Biochemist: The target is a macro domain-containing protein, with this sequence: MNKIHYLKGDAVYPQARGNIIITHICNDIGVWGRGFVIALSARWMAPEIEFLIWRKEGNDFSLGNVQFVKVTPTITVANMIAQHDIISKNGVPPIRYEALEECLEKTAQKAVELEASIHMPRIGCGFAGGSWKTIEDIILKTIISKNIEVYVYDL

The starting minibinder is: DVRKRLIDFFAGPITITPQPDGTFLVTSTLKNKDGELNTRIMSLSLLKFFREVVADELKKNPDSAALRQQYDALTKQIEKEAAK

Computed backbone of the complex, before any changes:
């Protein structure tokens, strides 16, 4: 009954068959510069390009919203806006748990539509300043409750 | 730089094939070093971005037949979508 699969590897090389969503946290200021996004851009150009277009032209480029970018016939990347800025301000880290919950709910709905499994790094940890325990609980609530397979990758 | 990567990845003339899901399959007609045709799925937004990149590269290399073909193919597809 363990619904979250913890694997050693890189989420940009998903270890499952069928349709796949690779999801990760983006900031609300339009920066694509370090962390998981480096590996993502090394494999596919489109997630970065689409994110920058969304920042420039999108009227919904804000916390809680998700952009889906198809990169192969079976793989889609989800750019989730779930952190504010790239640095802590007034002792408040960039992570926004309510926004992350909204993003993961939308990502889970897309996974149902595509009949896809969801693959991610340890999202929200590191510079975003998030607690994995809290993030894991959100994943259980939003994704696992819909019987969607989730894979979390540690390098 | 994603702009340079797009140009390098699609060396030579391209074909653009609309897909049922509204995306576009873009394929280089020249084989890469591994003997394969470089191919990527692009949204309409990405086609427009690619055309801008090709246009800028044409300023640097105005006599490139390949870049001219790429620009013309991208423009034809973008205009076809705008007419829908």
């Amino acid at each position: 009954m363990n619904k979250i699969h913890y694997l050693k590897g890189d989420a940009v090389y998903p270890q499952a068959r069928g349709n796949i969503i690779i999801t990760h946290i983006c900031n609300d200021i339009g920066v694509w510069g370090r962390g998981f996004v480096i590996a993502l851009s090394a494999r596919w150009m489109a997630p970065e390009i689409e994110f920058l277009i969304w920042r420039k032209e999108g009227n919904d480029f804000s916390l809680g919203n998700v952009q889906f970018v198809k990169v192969t016939p079976t793989i889609t990347v989800a750019n989730m806006i779930a952190q504010h800025d790239i640095i802590s301000k007034n002792g408040v880290p960039p992570i926004r748990y309510e926004a992350l919950e909204e993003c993961l709910e939308k990502t889970a709905q897309k996974a149902v539509e595509l009949e896809a499994s969801i693959h991610m790094p340890r999202i929200g940890c590191g510079f975003a300043g998030g607690s994995w325990k809290t993030i894991e609980d959100i994943i259980l609530k939003t994704i696992i409750s819909k019987n969607i397979e989730v894979y979390v990758y540690d390098l | 730089d994603v702009r340079k990567r797009l140009i390098d990845f699609f060396a030579g003339p391209i074909t653009i094939t609309p897909q049922p899901d509204g995306t576009f399959l873009v394929t280089s007609t020249l084989k890469n070093k591994d003997g394969e045709l470089n191919t990527r799925i692009m949204s309409l937004s990405l086609l427009k971005f690619f055309r801008e990149v090709v246009a800028d590269e044409l300023k640097k290399n105005p006599d490139s037949a390949a870049l001219r073909q790429q620009y013309d193919a991208l423009t034809k597809q973008i205009e076809k979508e705008a007419a829908k």

Structural biologist: All the structures and binding changes here are computed predictions rather than measurements.

Biochemist: How should F9H rank against the starting design, our first reference?

Structural biologist: Far below it in predicted binding. Phe9, in the binder's first helix, rests against the target's Met45, and with histidine no reliable complex emerges. A smaller, more polar ring is probably a poor partner for methionine's greasy side chain.

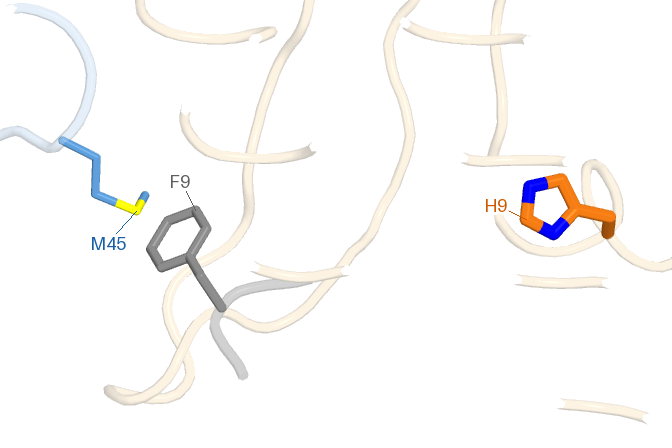
F9H near target Met45, with the variant overlaid on the earlier design's pose, the old side chain gray, the new one orange and target residues blue. Dashes in these pictures mark polar contacts in a single prediction; the text goes by what most predictions agree on, which may be fewer bonds.

Biochemist: Would swapping in I41H improve our hit?

Structural biologist: No, it's a predicted setback. Ile41, on the binder's third strand, lies against the target's Lys70, Thr72 and Pro73. Histidine keeps only Lys70, suggesting that a flat, polar ring covers this patch less well, although binder Phe49 picks up target Ile53.

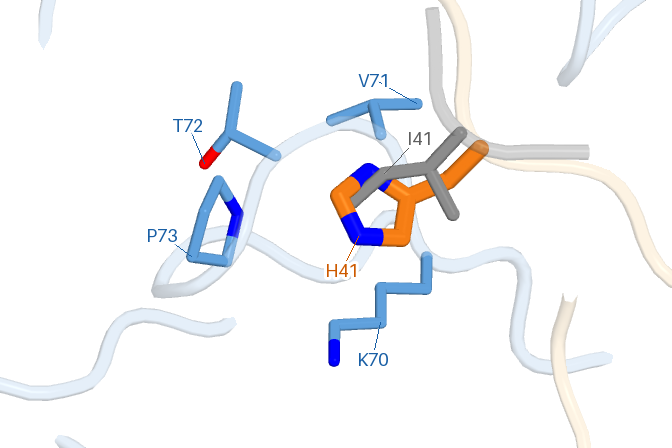
I41H with target Lys70, Val71, Thr72 and Pro73.

Biochemist: Which binds more strongly, R5L or the reference?

Structural biologist: The reference, by a wide predicted margin. Arg5, in the binder's first helix, hydrogen-bonds to the backbone of target Ser41 and leans on Met45. Leucine cannot make that bond, which may matter in this design, and its binding mode is uncertain.

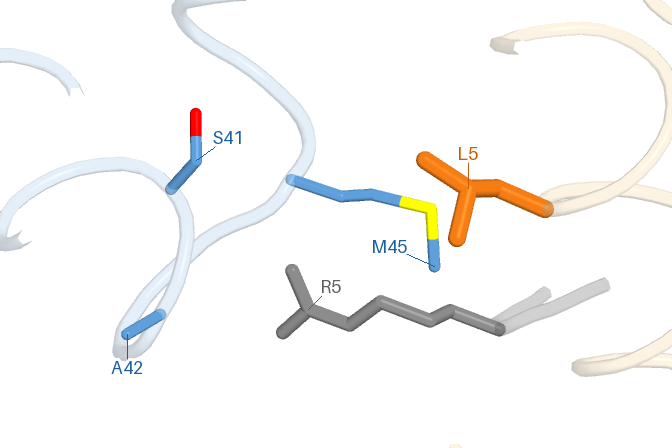
R5L with target Ser41, Ala42 and Met45.

Biochemist: Does the R40K candidate lose affinity?

Structural biologist: Yes, a great deal is predicted to be lost. Arg40, on the binder's third strand, only grazes target Arg43 and Trp44. Lysine settles against Met45 instead, and binder Phe49 gains target Ile53, so the contacts don't explain the drop.

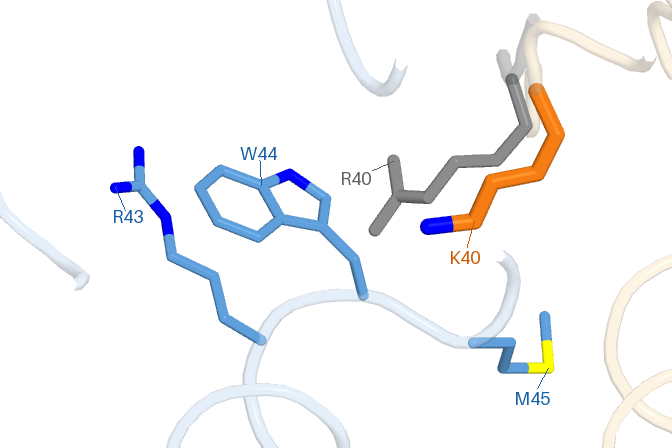
R40K with target Arg43, Trp44 and Met45.

Biochemist: What does D21Q do to binding?

Structural biologist: It impairs predicted binding. Asp21, in a binder loop, forms a salt bridge with target Lys70, whereas neutral glutamine just brushes Lys70 and Leu114. Binder Arg40 gains a hydrogen bond to target Arg43's backbone and contact with Trp44, but these apparently cannot replace the charge pair.

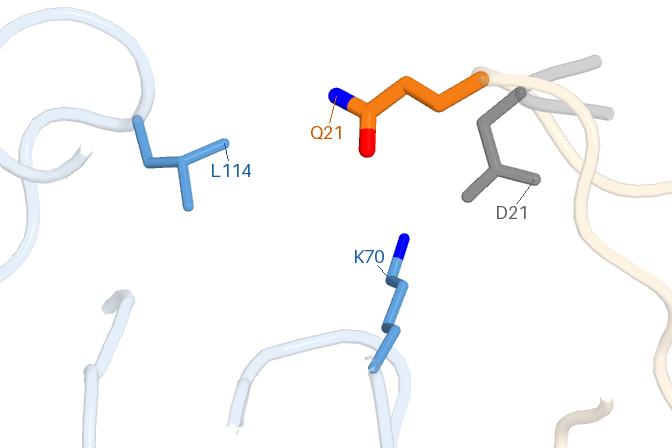
D21Q with target Lys70 and Leu114.

Biochemist: Up, down or flat after R5Q?

Structural biologist: Sharply down, in the prediction. Glutamine can donate hydrogen bonds, but it is shorter than arginine and may not reach the backbone of target Ser41 while covering Met45. There is no dependable pose to check that against.

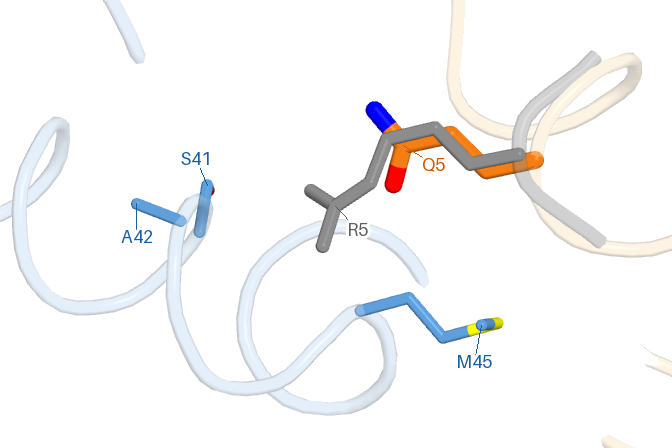
R5Q with target Ser41, Ala42 and Met45.

Biochemist: Where does R5E rank against the reference?

Structural biologist: Far below, as modelled, with no trustworthy placement on the target. Glutamate reverses the charge and cannot donate arginine's hydrogen bond to target Ser41. Since the neutral replacements also fare badly, losing arginine's contacts may be explanation enough.

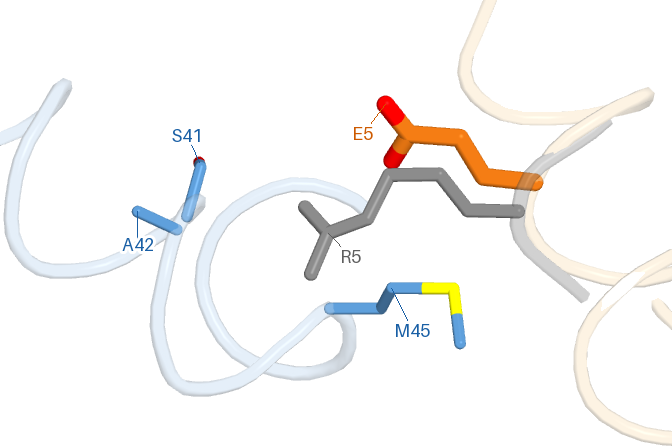
R5E with target Ser41, Ala42 and Met45.

Biochemist: Would I41T be an improvement?

Structural biologist: No, a large predicted setback, and the docking becomes uncertain. Threonine branches like isoleucine but is shorter and carries a hydroxyl, so it probably offers too little hydrocarbon to the target's Lys70, Thr72 and Pro73.

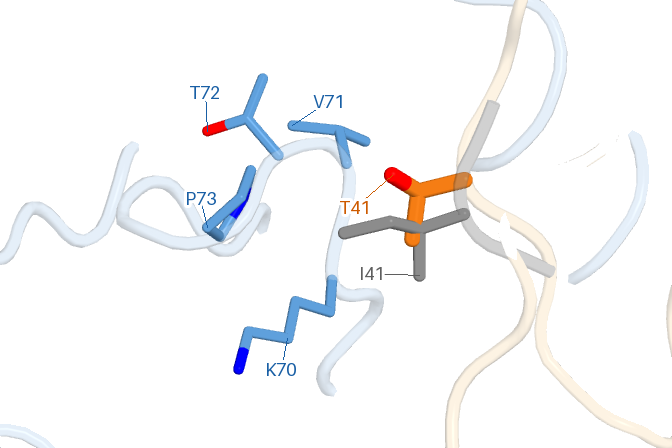
I41T with target Lys70, Val71, Thr72 and Pro73.

Biochemist: Which is stronger, Q70M or the reference?

Structural biologist: Neither; their predicted binding looks about equivalent. Position 70, in the binder's third helix, makes no consistent target contact as glutamine or methionine. Binder Val2 gains contact with target Met45, without evident benefit, and the starting design remains the reference.

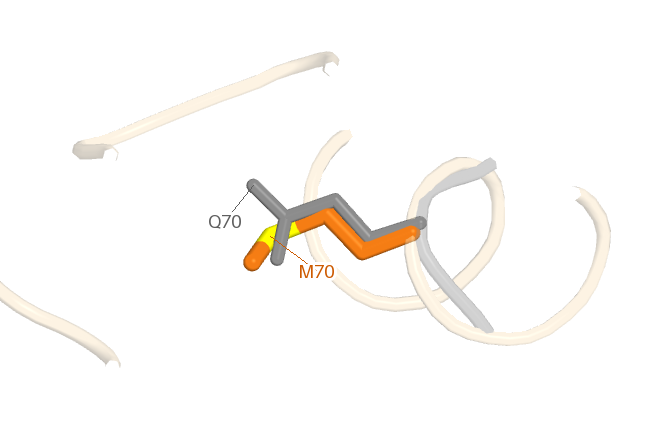
Q70M, with no target residue close enough to be drawn.

Biochemist: Does L46V lose affinity?

Structural biologist: No, it gains predicted affinity and becomes the reference. In the binder's second helix, Leu46 touches target Ala46 and Ile49, while valine touches Ile49 and Glu50. Binder Val2 also reaches target Met45, and binder Arg40 meets Trp44 and hydrogen-bonds to Arg43's backbone. The smaller side chain may let the surfaces settle together better.

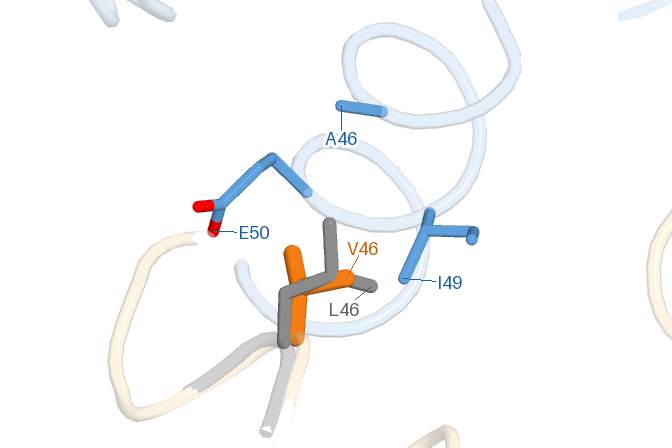
L46V with target Ala46, Ile49 and Glu50.

Biochemist: What effect does V2Y have?

Structural biologist: It severely impairs modelled binding. Val2, at the start of the binder's first helix, nestles against target Met45, Glu48 and Ile49. Tyrosine trades all three for Leu52, and binder Leu6 loses target Ile49. The ring seems too bulky for valine's place.

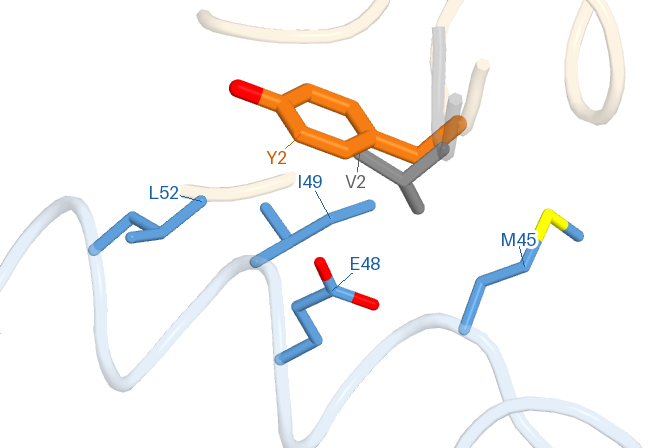
V2Y with target Met45, Glu48, Ile49 and Leu52.

Biochemist: After I41L, is binding up, down or flat?

Structural biologist: Up, by prediction, so this edit joins L46V in the reference. Here isoleucine touches target Thr72 and Pro73, while leucine lies along Lys70, Val71 and Thr72. Branching farther from the backbone seems to suit that strand while preserving hydrophobicity. Binder Arg5 also gains a salt bridge to target Glu48, and binder Asp21 packs against Lys70.

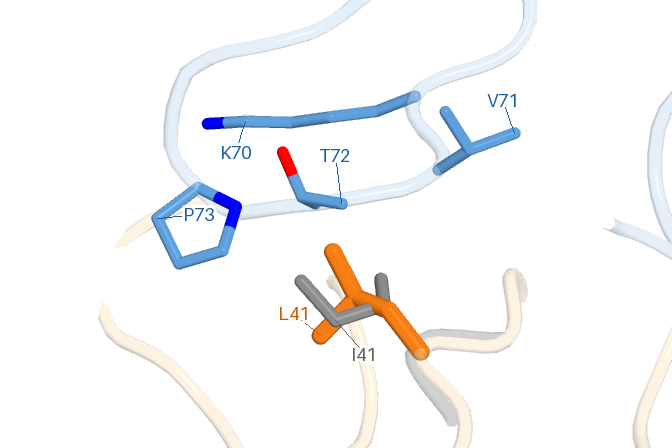
I41L with target Lys70, Val71, Thr72 and Pro73.

Biochemist: How should R40Q be ranked?

Structural biologist: Above the reference in predicted binding, and it is carried forward too. Arginine hydrogen-bonds to the backbone of target Arg43; glutamine bonds to Met45's backbone and also rests against that residue. Lysine touched Met45 in the starting design yet fared badly, so the neutral amide and its bond may be what counts.

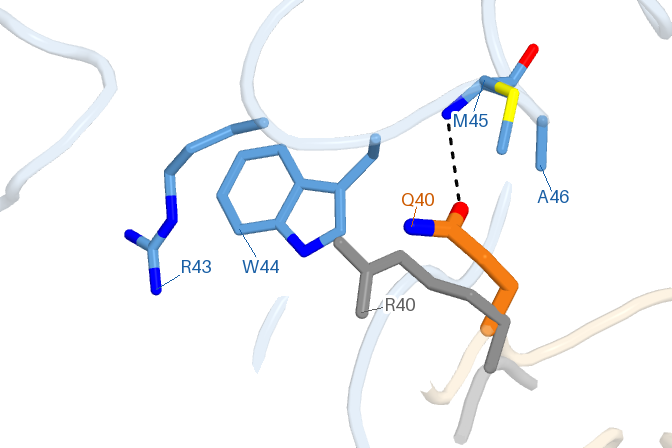
R40Q with target Arg43, Trp44, Met45 and Ala46.

Biochemist: Would V46L improve our hit now?

Structural biologist: No, it's a computed setback. Restoring leucine exchanges target Glu50 for Ala46 while keeping Ile49, and the binder's Val2 and Gln40 both lose their packing against target Met45. That supports the idea that extra bulk here disturbs the fit elsewhere.

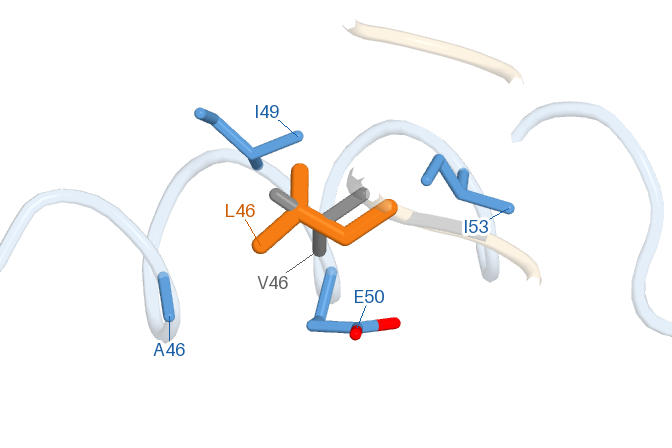
V46L with target Ala46, Ile49, Glu50 and Ile53.

Biochemist: Between R5K and the reference, which binds more strongly?

Structural biologist: Neither, as they are predicted to be about level, so arginine stays. It now touches target Ser41 and Met45, hydrogen-bonds to Ser41's backbone and pairs with Glu48. Lysine keeps the charge but only skims all three, suggesting those contacts are dispensable in this reference.

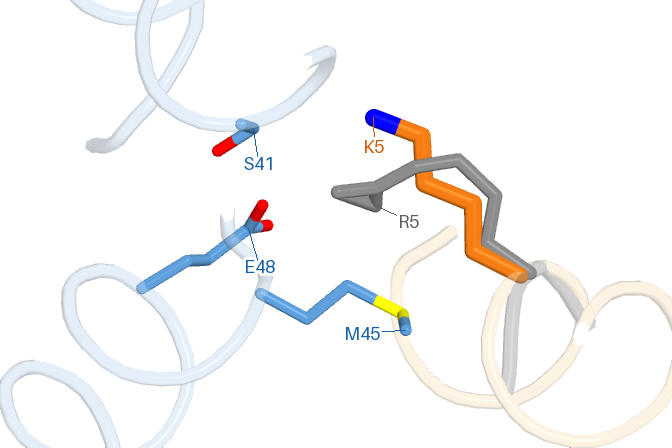
R5K with target Ser41, Met45 and Glu48.

Biochemist: Does R5L lose affinity when made in the current reference?

Structural biologist: No, predicted affinity is roughly preserved, though the reference is unchanged. Leucine sits against target Ser41 and Met45 without the hydrogen bond or salt bridge. The same edit was very damaging in the starting design, so the three retained edits together seem to reduce reliance on Arg5.

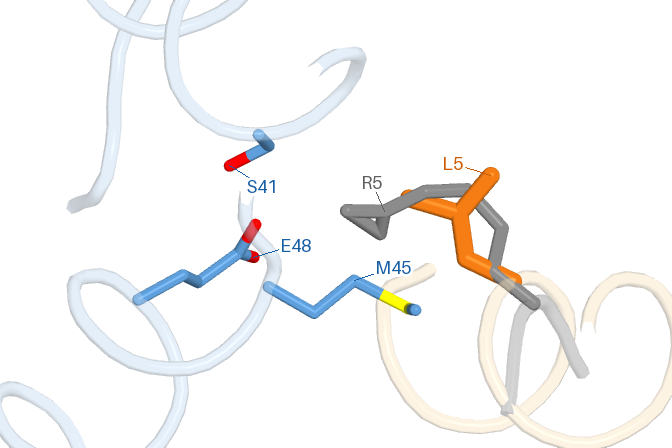
R5L with target Ser41, Met45 and Glu48.

Biochemist: What does S43H do to binding?

Structural biologist: It greatly weakens predicted binding. Ser43, in a binder loop, hydrogen-bonds to target Glu50. Histidine bonds to the backbone of target Lys70 instead, while binder Ser45 takes over Glu50. Those replacements apparently don't compensate, perhaps because the ring fits poorly where a small hydroxyl sat.

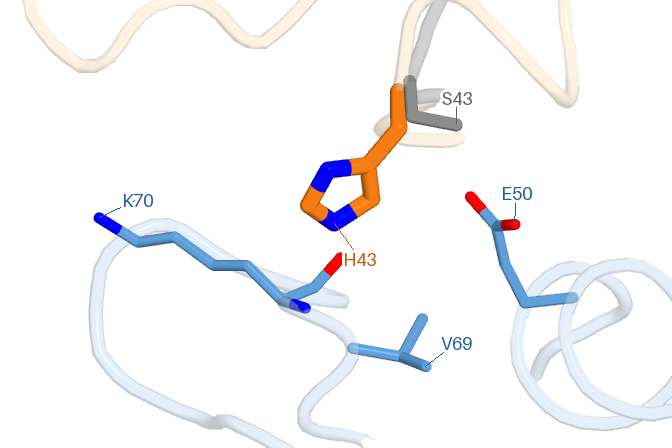
S43H with target Glu50, Val69 and Lys70.

Biochemist: Up, down or flat with L41P?

Structural biologist: Far down, as computed. Leucine spans target Lys70, Val71 and Thr72, but proline retains only Val71. It has less reach and lacks a backbone amide hydrogen, so it may also distort the binder's strand.

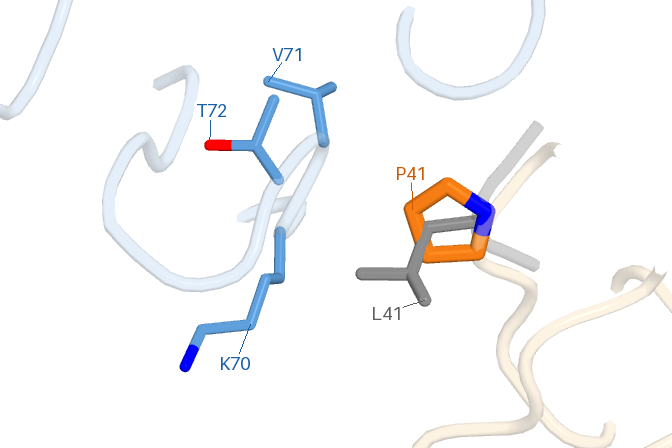
L41P with target Lys70, Val71 and Thr72.

Biochemist: Which design comes out best overall?

Structural biologist: The one combining L46V, I41L and R40Q, which is predicted to bind far better than the start and has a confidently modelled interface. Its sequence is: DVRKRLIDFFAGPITITPQPDGTFLVTSTLKNKDGELNTQLMSLSVLKFFREVVADELKKNPDSAALRQQYDALTKQIEKEAAK

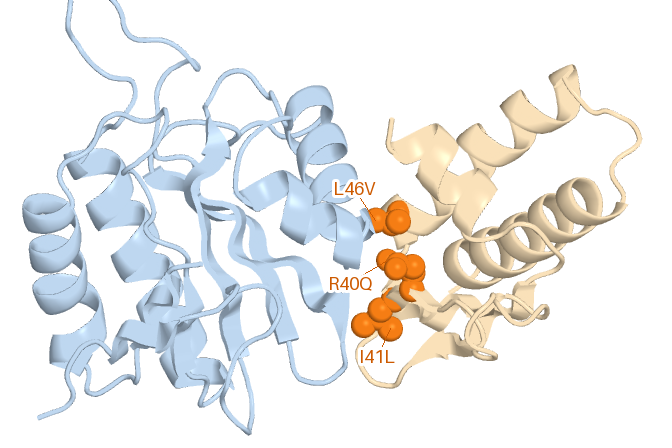
The whole final complex, with the target pale blue, the binder pale orange and the side chains that differ from the start shown as orange spheres.

Biochemist: What does this target want from a binder?

Structural biologist: The predictions favor hydrophobic cover for the target helix bearing Met45, Ile49 and Ile53. The binder's Val2, Leu6 and Phe9 gather around Met45, and its Val46 and Phe49 lie against Ile49, with Phe49 also reaching Ile53. Compact valines suit binder positions 2 and 46, and phenylalanine suits 9. On the target strand from Lys70 to Thr72, leucine is the best residue tried at binder position 41.

They also favor well-placed polar groups: binder Gln40 for the target's Met45 backbone, a small Ser43 for its Glu50, and a negative Asp21 for its Lys70. Binder Arg5 reaches target Ser41 and Glu48, but lysine or leucine serves about as well in the improved design.

Within the binder, the predictions argue against extra bulk at 2, 43 or 46, histidine at 9, lysine at 40, polar residues or proline at 41, and removing the charge at 21. They also favor keeping Arg5 until the rest of the interface fits well.